Mutating a minibinder against Death on curing protein

The target is Death on curing protein from Blastococcus.

Target sequence: MAGLSVEDLLEVARRTVGPDVRVRDLGLLSAALARMEARALGRDVYPSVEERAAALLHSLATTAPLVQGNRPFAWAATAVYLARRGRPASLTDAQVVDLVTDVLTGRVETVDSIADRLREPA

Starting binder sequence: ESKKEKIIALAKKVLKKIDDDDDDDDDEVEEEFDEMEAYALSFSYAELQKLRKKFLEEFDDDEDRDAGALIFAIIEVKWLEKNKDRLAELFEN

Predicted starting complex, target first:
């Protein structure tokens, strides 16, 4: 299985923020992972890899599950997920900065819009 | 100047361009990331994490600190991909 666990997210957090990283609410990590797998009305809410990655990025960036370091954590977790699914993002590093900043500031608000950005060729 | 100083100077340039939100900066930002990534290959992962911490200590503003941390997260992910063969395998223990 190429998915992520809460334990995986904690390891990403330790590496991207530091070994002393503090989790504000473990439930927010669990909820972010559950959102990716959401089913409703008899179907996957986020059927593509990029939509699932976008949901993860949006959740981690906007719900702030860590005491500090949520922005770098949100990207690193998303990058790990995409790599495990064999679909690493083709964004340039500058485009990654723009995407994460736009999600955090509210310039990009929807999973569909984030997923489109993740599909964008470099 | 040392490679450590060059990475810090480049990170400051990228951070300033992020704050300006100028569309014309993307090519310059990508070049600056390319340079930082090249310098980063001469360090261990632990050394990169120390550089990130040192860089972030210079900021009073939480927003700037968080944006700076993203710059380093991007570089560190690229470092891991090049030094661990595949990012996908990094956290499998």
């Amino acid at each position: 299985m190429a998915g992520l666990s809460v334990e995986d997210l904690l390891e990403v957090a330790r590496r991207t923020v530091g070994p002393d990283v503090r989790v504000r609410d473990l439930g927010l990590l669990s909820a972010a992972l559950a959102r990716m797998e959401a089913r409703a009305l008899g179907r996957d809410v986020y059927p593509s890899v990029e939509e699932r990655a976008a949901a993860l990025l949006h959740s981690l960036a906007t719900t702030a599950p860590l005491v500090q370091g949520n922005r770098p954590f949100a990207w690193a977790a998303t990058a790990v997920y995409l790599a495990r699914r064999g679909r690493p993002a083709s964004l340039t590093d500058a485009q990654v900065v723009d995407l994460v900043t736009d999600v955090l500031t509210g310039r990009v608000e929807t999973v569909d819009s984030i997923a489109d950005r993740l599909r964008e060729p470099a | 100047e040392s490679k450590k100083e060059k990475i810090i100077a480049l990170a400051k340039k990228v951070l300033k361009k992020i704050d300006d939100d100028d569309d014309d900066d993307d090519d310059e930002v990508e070049e600056e990331f390319d340079e930082m990534e090249a310098y980063a290959l001469s360090f261990s992962y632990a050394e990169l994490q120390k550089l990130r911490k040192k860089f972030l200590e210079e900021f009073d503003d939480d927003e700037d600190r968080d944006a700076g941390a993203l710059i380093f997260a991007i570089i560190e992910v690229k470092w891991l991909e090049k030094n661990k063969d595949r990012l996908a395998e990094l956290f499998e223990n």

Every structure and effect described here comes from computational prediction, not from measurement.

Q: What does E30→Q, in the binder's second helix, do to the starting design?

A: Predicted binding is much stronger. E30 hydrogen-bonds to the backbone of target D93 and A94, but its negative charge sits close to that of D93. Q30 keeps those bonds and also hydrogen-bonds to the D93 side chain. A neutral amide of similar size probably turns repulsion into attraction. This variant becomes the current lead.

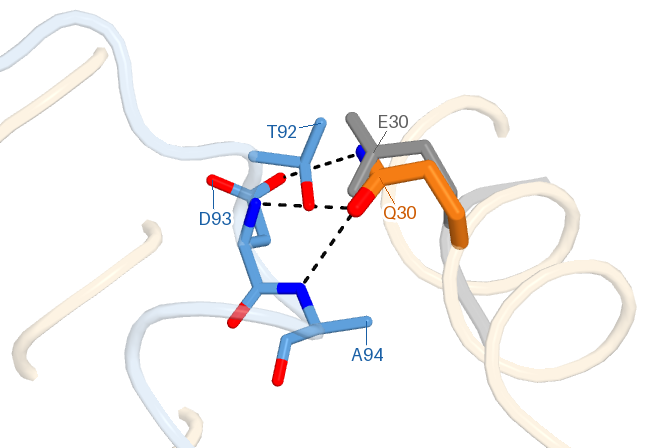
E30→Q beside target T92, D93 and A94, with the old side chain gray, the new one orange and target residues blue. The close-ups each come from a single predicted structure, whose polar contacts are dashed; some don't hold up in repeat predictions, and the text doesn't count them.

Q: How does F33→L, one turn along the same helix, compare with the current lead?

A: It is predicted to be strongly deleterious. F33 lies against target D93 and V97, whereas the leucine variant cannot be placed reliably on the target. Leucine is also hydrophobic, so the ring's size or flat shape may be what matters.

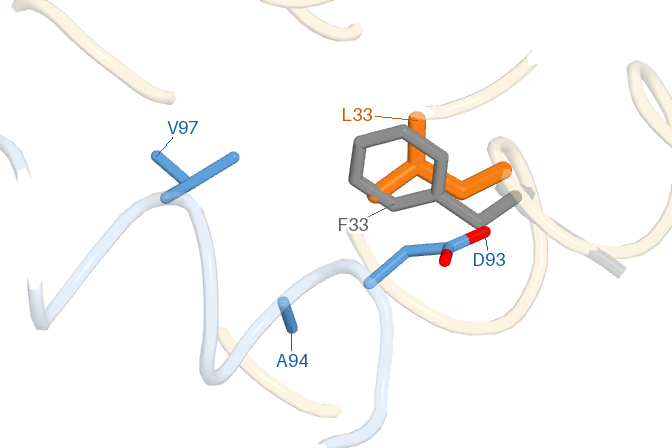
F33→L with target D93, A94 and V97.

Q: What follows from N93→H at the binder's C-terminus?

A: Predicted affinity decreases. Neither side chain makes a lasting contact with the target, and elsewhere binder R52 gains a hydrogen bond to the backbone of target T16. The contacts do not explain the decline.

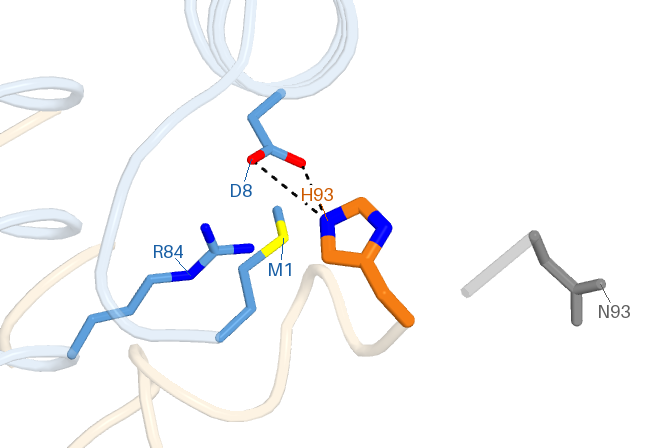
N93→H with target M1, D8 and R84, the old binder overlaid on the new pose.

Q: What is the effect of R52→A in the binder's third helix?

A: The mutation is computed to be highly unfavorable. R52 hydrogen-bonds to the backbone of target R15 and rests against T16. Alanine has neither the reach nor a side-chain donor for this, and no dependable binding arrangement emerges.

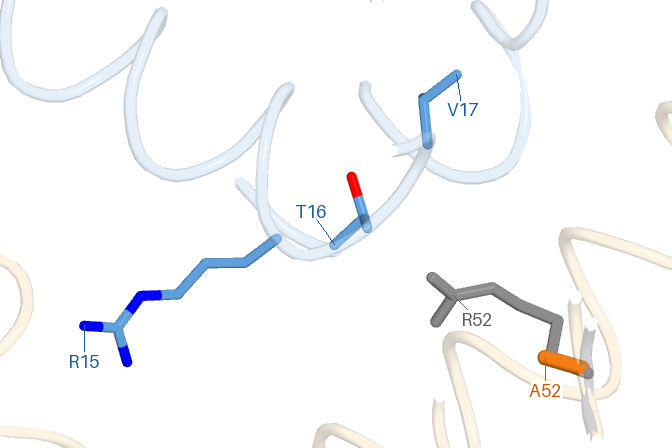
R52→A with target R15, T16 and V17.

Q: How does D26→Y, in the binder's second helix, fare?

A: Predicted binding is weaker. D26 touches target A94 and lies near the like-charged D98. Tyrosine removes that charge and leans on D98, but gives up A94, while binder R52 again gains a bond to the target's T16 backbone. The bulky ring may fit poorly enough to outweigh any relief from repulsion.

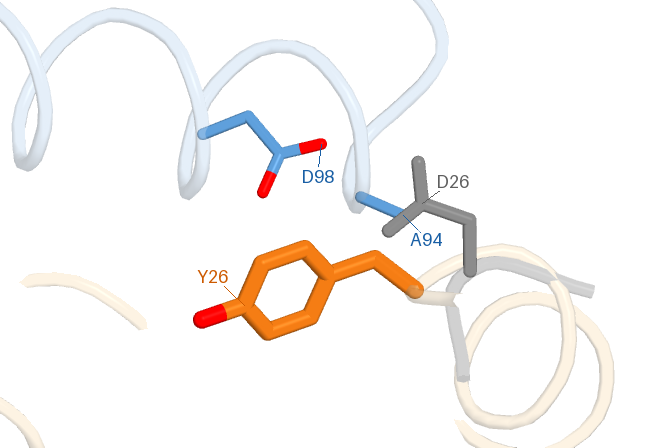
D26→Y with target A94 and D98.

Q: What happens with D62→E in the binder's fourth helix?

A: This mutation is expected to reduce affinity. The charge is unchanged, and neither acid engages the target consistently. Binder L87, in the fifth helix, loses contact with target V80, which could reflect a small shift in the fit, but the cause is unclear.

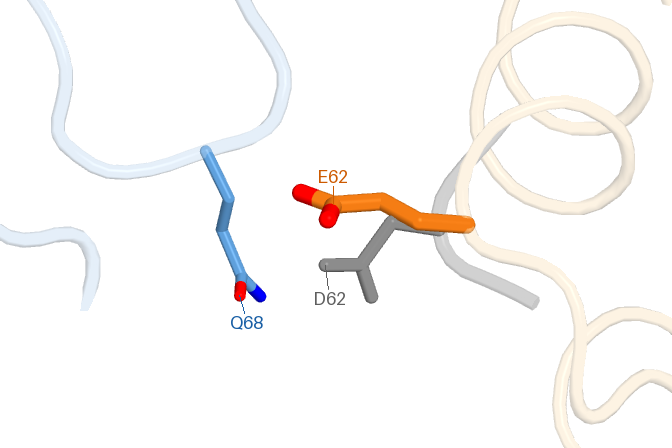
D62→E with target Q68.

Q: What does R52→Q do in the binder's third helix?

A: Predicted affinity decreases sharply. Glutamine only grazes target T16 and lacks arginine's bond to the R15 backbone. The salt bridge between binder E63 and target R71 also disappears. Together with the alanine variant, this suggests that the site needs arginine's length and charged, hydrogen-bonding tip.

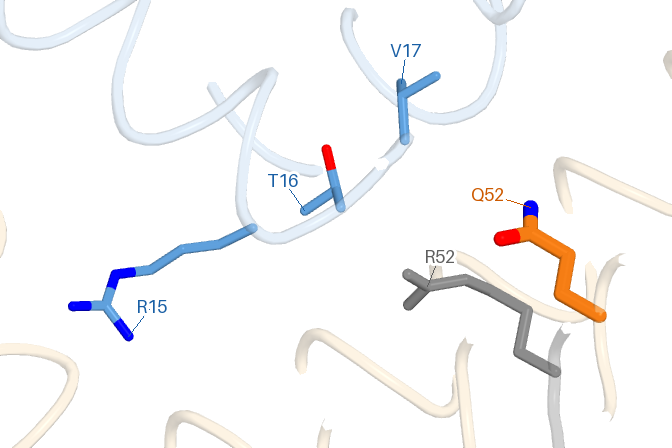
R52→Q with target R15, T16 and V17.

Q: How does the binder respond to V77→P in its fourth helix?

A: The change is predicted to be severely deleterious. V77 nestles against target A76 and A79, but with proline the model finds no convincing complex. Proline lacks the backbone NH that a helix relies on, so it probably distorts this central part of the binding surface.

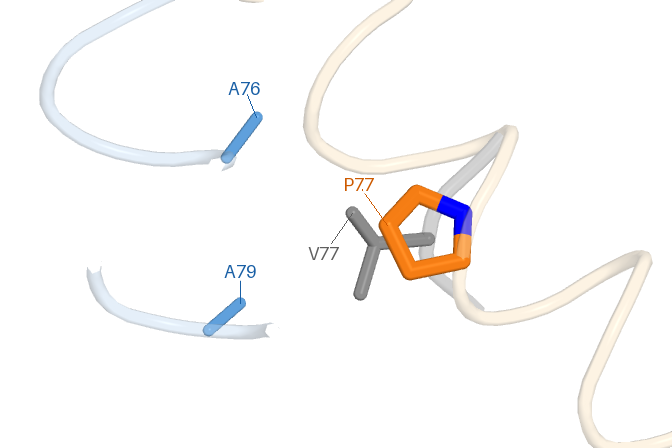
V77→P with target A76 and A79.

Q: What about L70→N, also in the binder's fourth helix?

A: Predicted binding is far weaker. L70 fits among target R71, W75, V97 and V100, a largely nonpolar patch. With asparagine, the binder's placement becomes uncertain. Burying a polar amide there would cost its bonds to water, which likely accounts for the result.

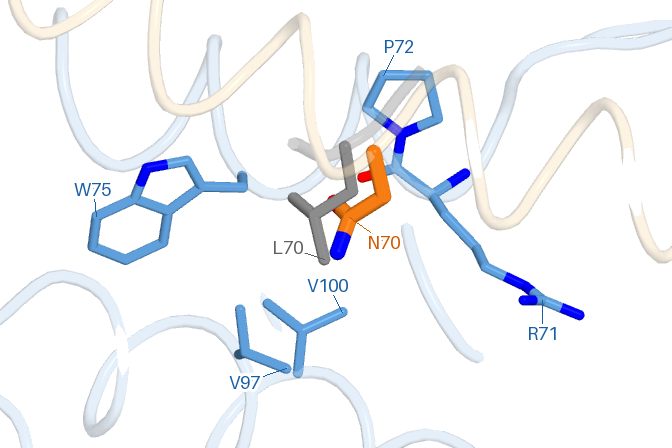
L70→N with target R71, P72, W75, V97 and V100.

Q: What is the effect of A69→G at the neighboring binder position?

A: It is computed to be favorable. A69 presses against target P72, while glycine only brushes it, and binder D66 gains a hydrogen bond to the backbone of target R71. Glycine usually destabilizes helices, but removing the methyl group may let this one settle closer to the target. The current lead now carries E30→Q and A69→G.

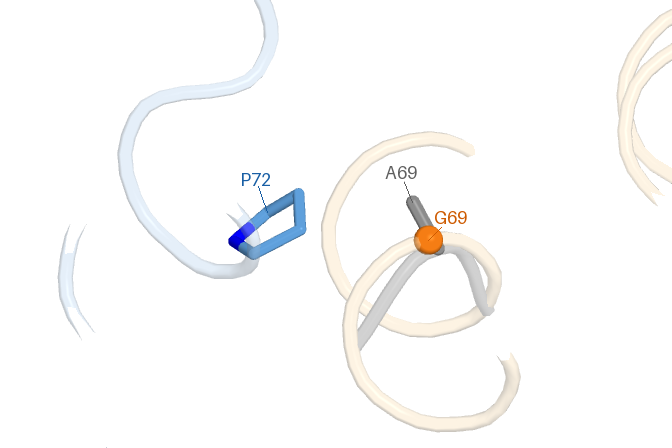
A69→G with target P72.

Q: How does V29→L, in the binder's second helix, compare?

A: The mutation is predicted to be neutral. In the current lead, V29 makes only glancing contact with target A94, and the longer leucine meets it more fully. That extra contact apparently adds little, and valine stays.

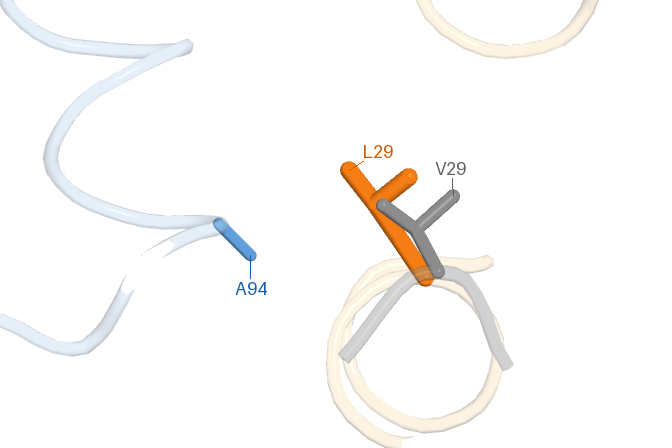
V29→L with target A94.

Q: What comes of F33→S in the same binder helix?

A: It is expected to reduce affinity greatly. Small, polar serine cannot cover target D93 and V97 as the ring does, and no trustworthy docking results. As with leucine, the loss of a broad aromatic face is a plausible cause.

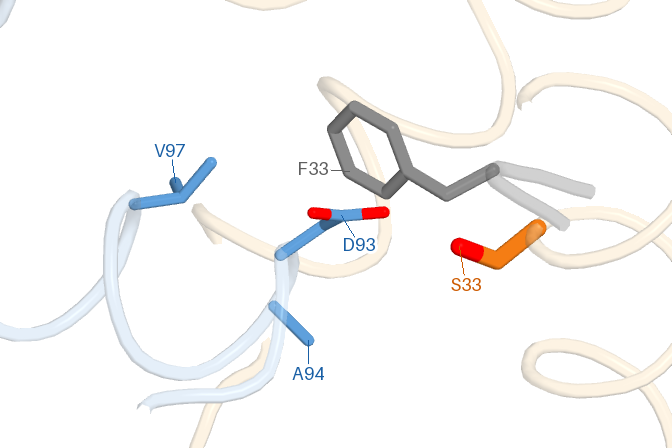
F33→S with target D93, A94 and V97, the variant overlaid on the earlier design's pose.

Q: What does K78→M do in the binder's fourth helix?

A: Predicted affinity decreases steeply. K78 forms a salt bridge with target D93. Methionine is similarly long but uncharged and holds no stable contact with the target, and the binder sits in a different orientation. The charge pair probably helps fix the binder in place.

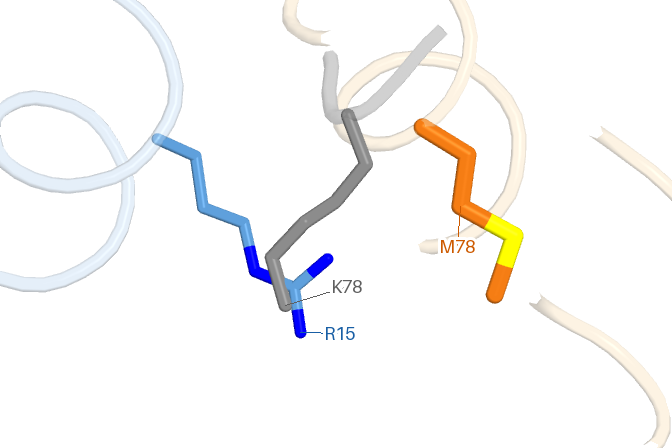
K78→M with target R15, the old binder overlaid on the new pose.

Q: And K78→R, at the same binder position?

A: Predicted binding is stronger. Arginine preserves the salt bridge with target D93, lies against that residue and adds a hydrogen bond to the backbone of target L91. Its broad guanidinium group seems able to serve both partners at once. K78→R joins E30→Q and A69→G in the current lead.

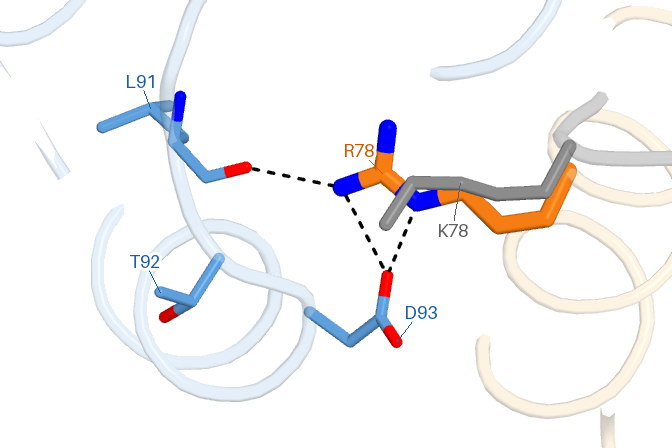
K78→R with target L91, T92 and D93.

Q: How does F33→N, in the binder's second helix, fare?

A: This variant is computed to be very unfavorable. The ring that covers target D93 and V97 gives way to a short amide, and the model cannot settle on a bound arrangement. Leucine, serine and asparagine differ in polarity, yet all are smaller and nonaromatic, pointing to a need for bulk or shape.

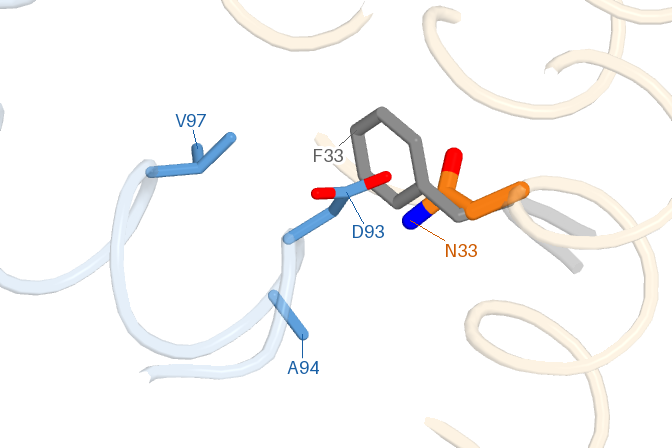
F33→N with target D93, A94 and V97.

Q: What follows from D66→E in the binder's fourth helix?

A: Predicted affinity is about the same. D66 hydrogen-bonds to the backbone of target N70 and R71 and forms a salt bridge with R71. Glutamate retains the backbone bonds and reaches the backbone of target G69 too, but loses the salt bridge. The gain and loss may cancel, and aspartate stays.

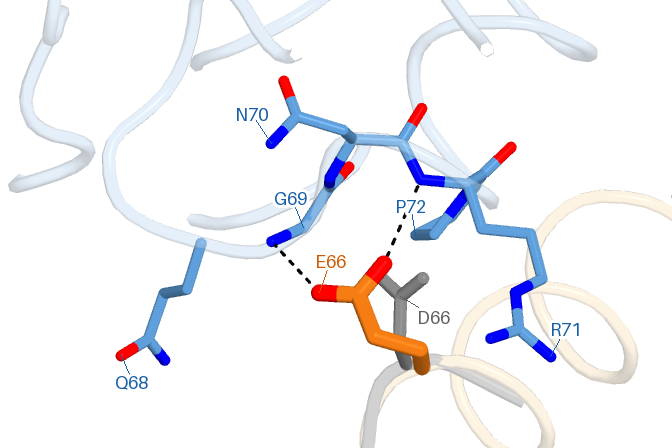
D66→E with target Q68, G69, N70, R71 and P72.

The best design overall combines E30→Q, A69→G and K78→R. Its predicted binding is much stronger than the starting design's, and its interface is modelled with confidence.

Final binder sequence: ESKKEKIIALAKKVLKKIDDDDDDDDDEVQEEFDEMEAYALSFSYAELQKLRKKFLEEFDDDEDRDAGGLIFAIIEVRWLEKNKDRLAELFEN

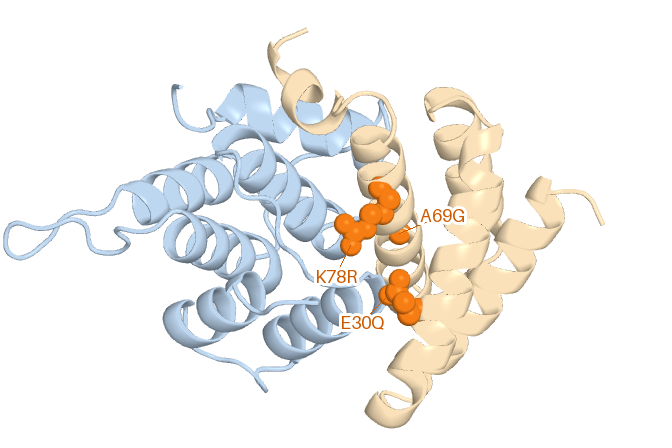
The final complex, with the target pale blue, the binder pale orange and side chains that differ from the start shown as orange spheres.

The predictions favor a binder that complements target D93, with a neutral amide at binder position 30, a positive charge at 78, preferably arginine, and phenylalanine at 33 extending over target V97. They also favor arginine at binder position 52 to reach the backbone of target R15 and T16.

Along the binder's fourth helix, they favor hydrophobic leucine at 70 against target W75, V97 and V100, glycine over alanine at 69 opposite target P72, and helix-compatible valine at 77. Either acid serves at binder position 66, near target R71. Binder L87 and F91 add nonpolar contacts around target V80, though neither is tested by mutation.

The predictions disfavor an acid at binder position 30, smaller side chains at 33 or 52, a polar residue at 70, proline at 77 and loss of the charge at 78. Extra contact is no guarantee of a predicted gain, and neither is removing a like charge, as leucine at 29 and tyrosine at 26 show.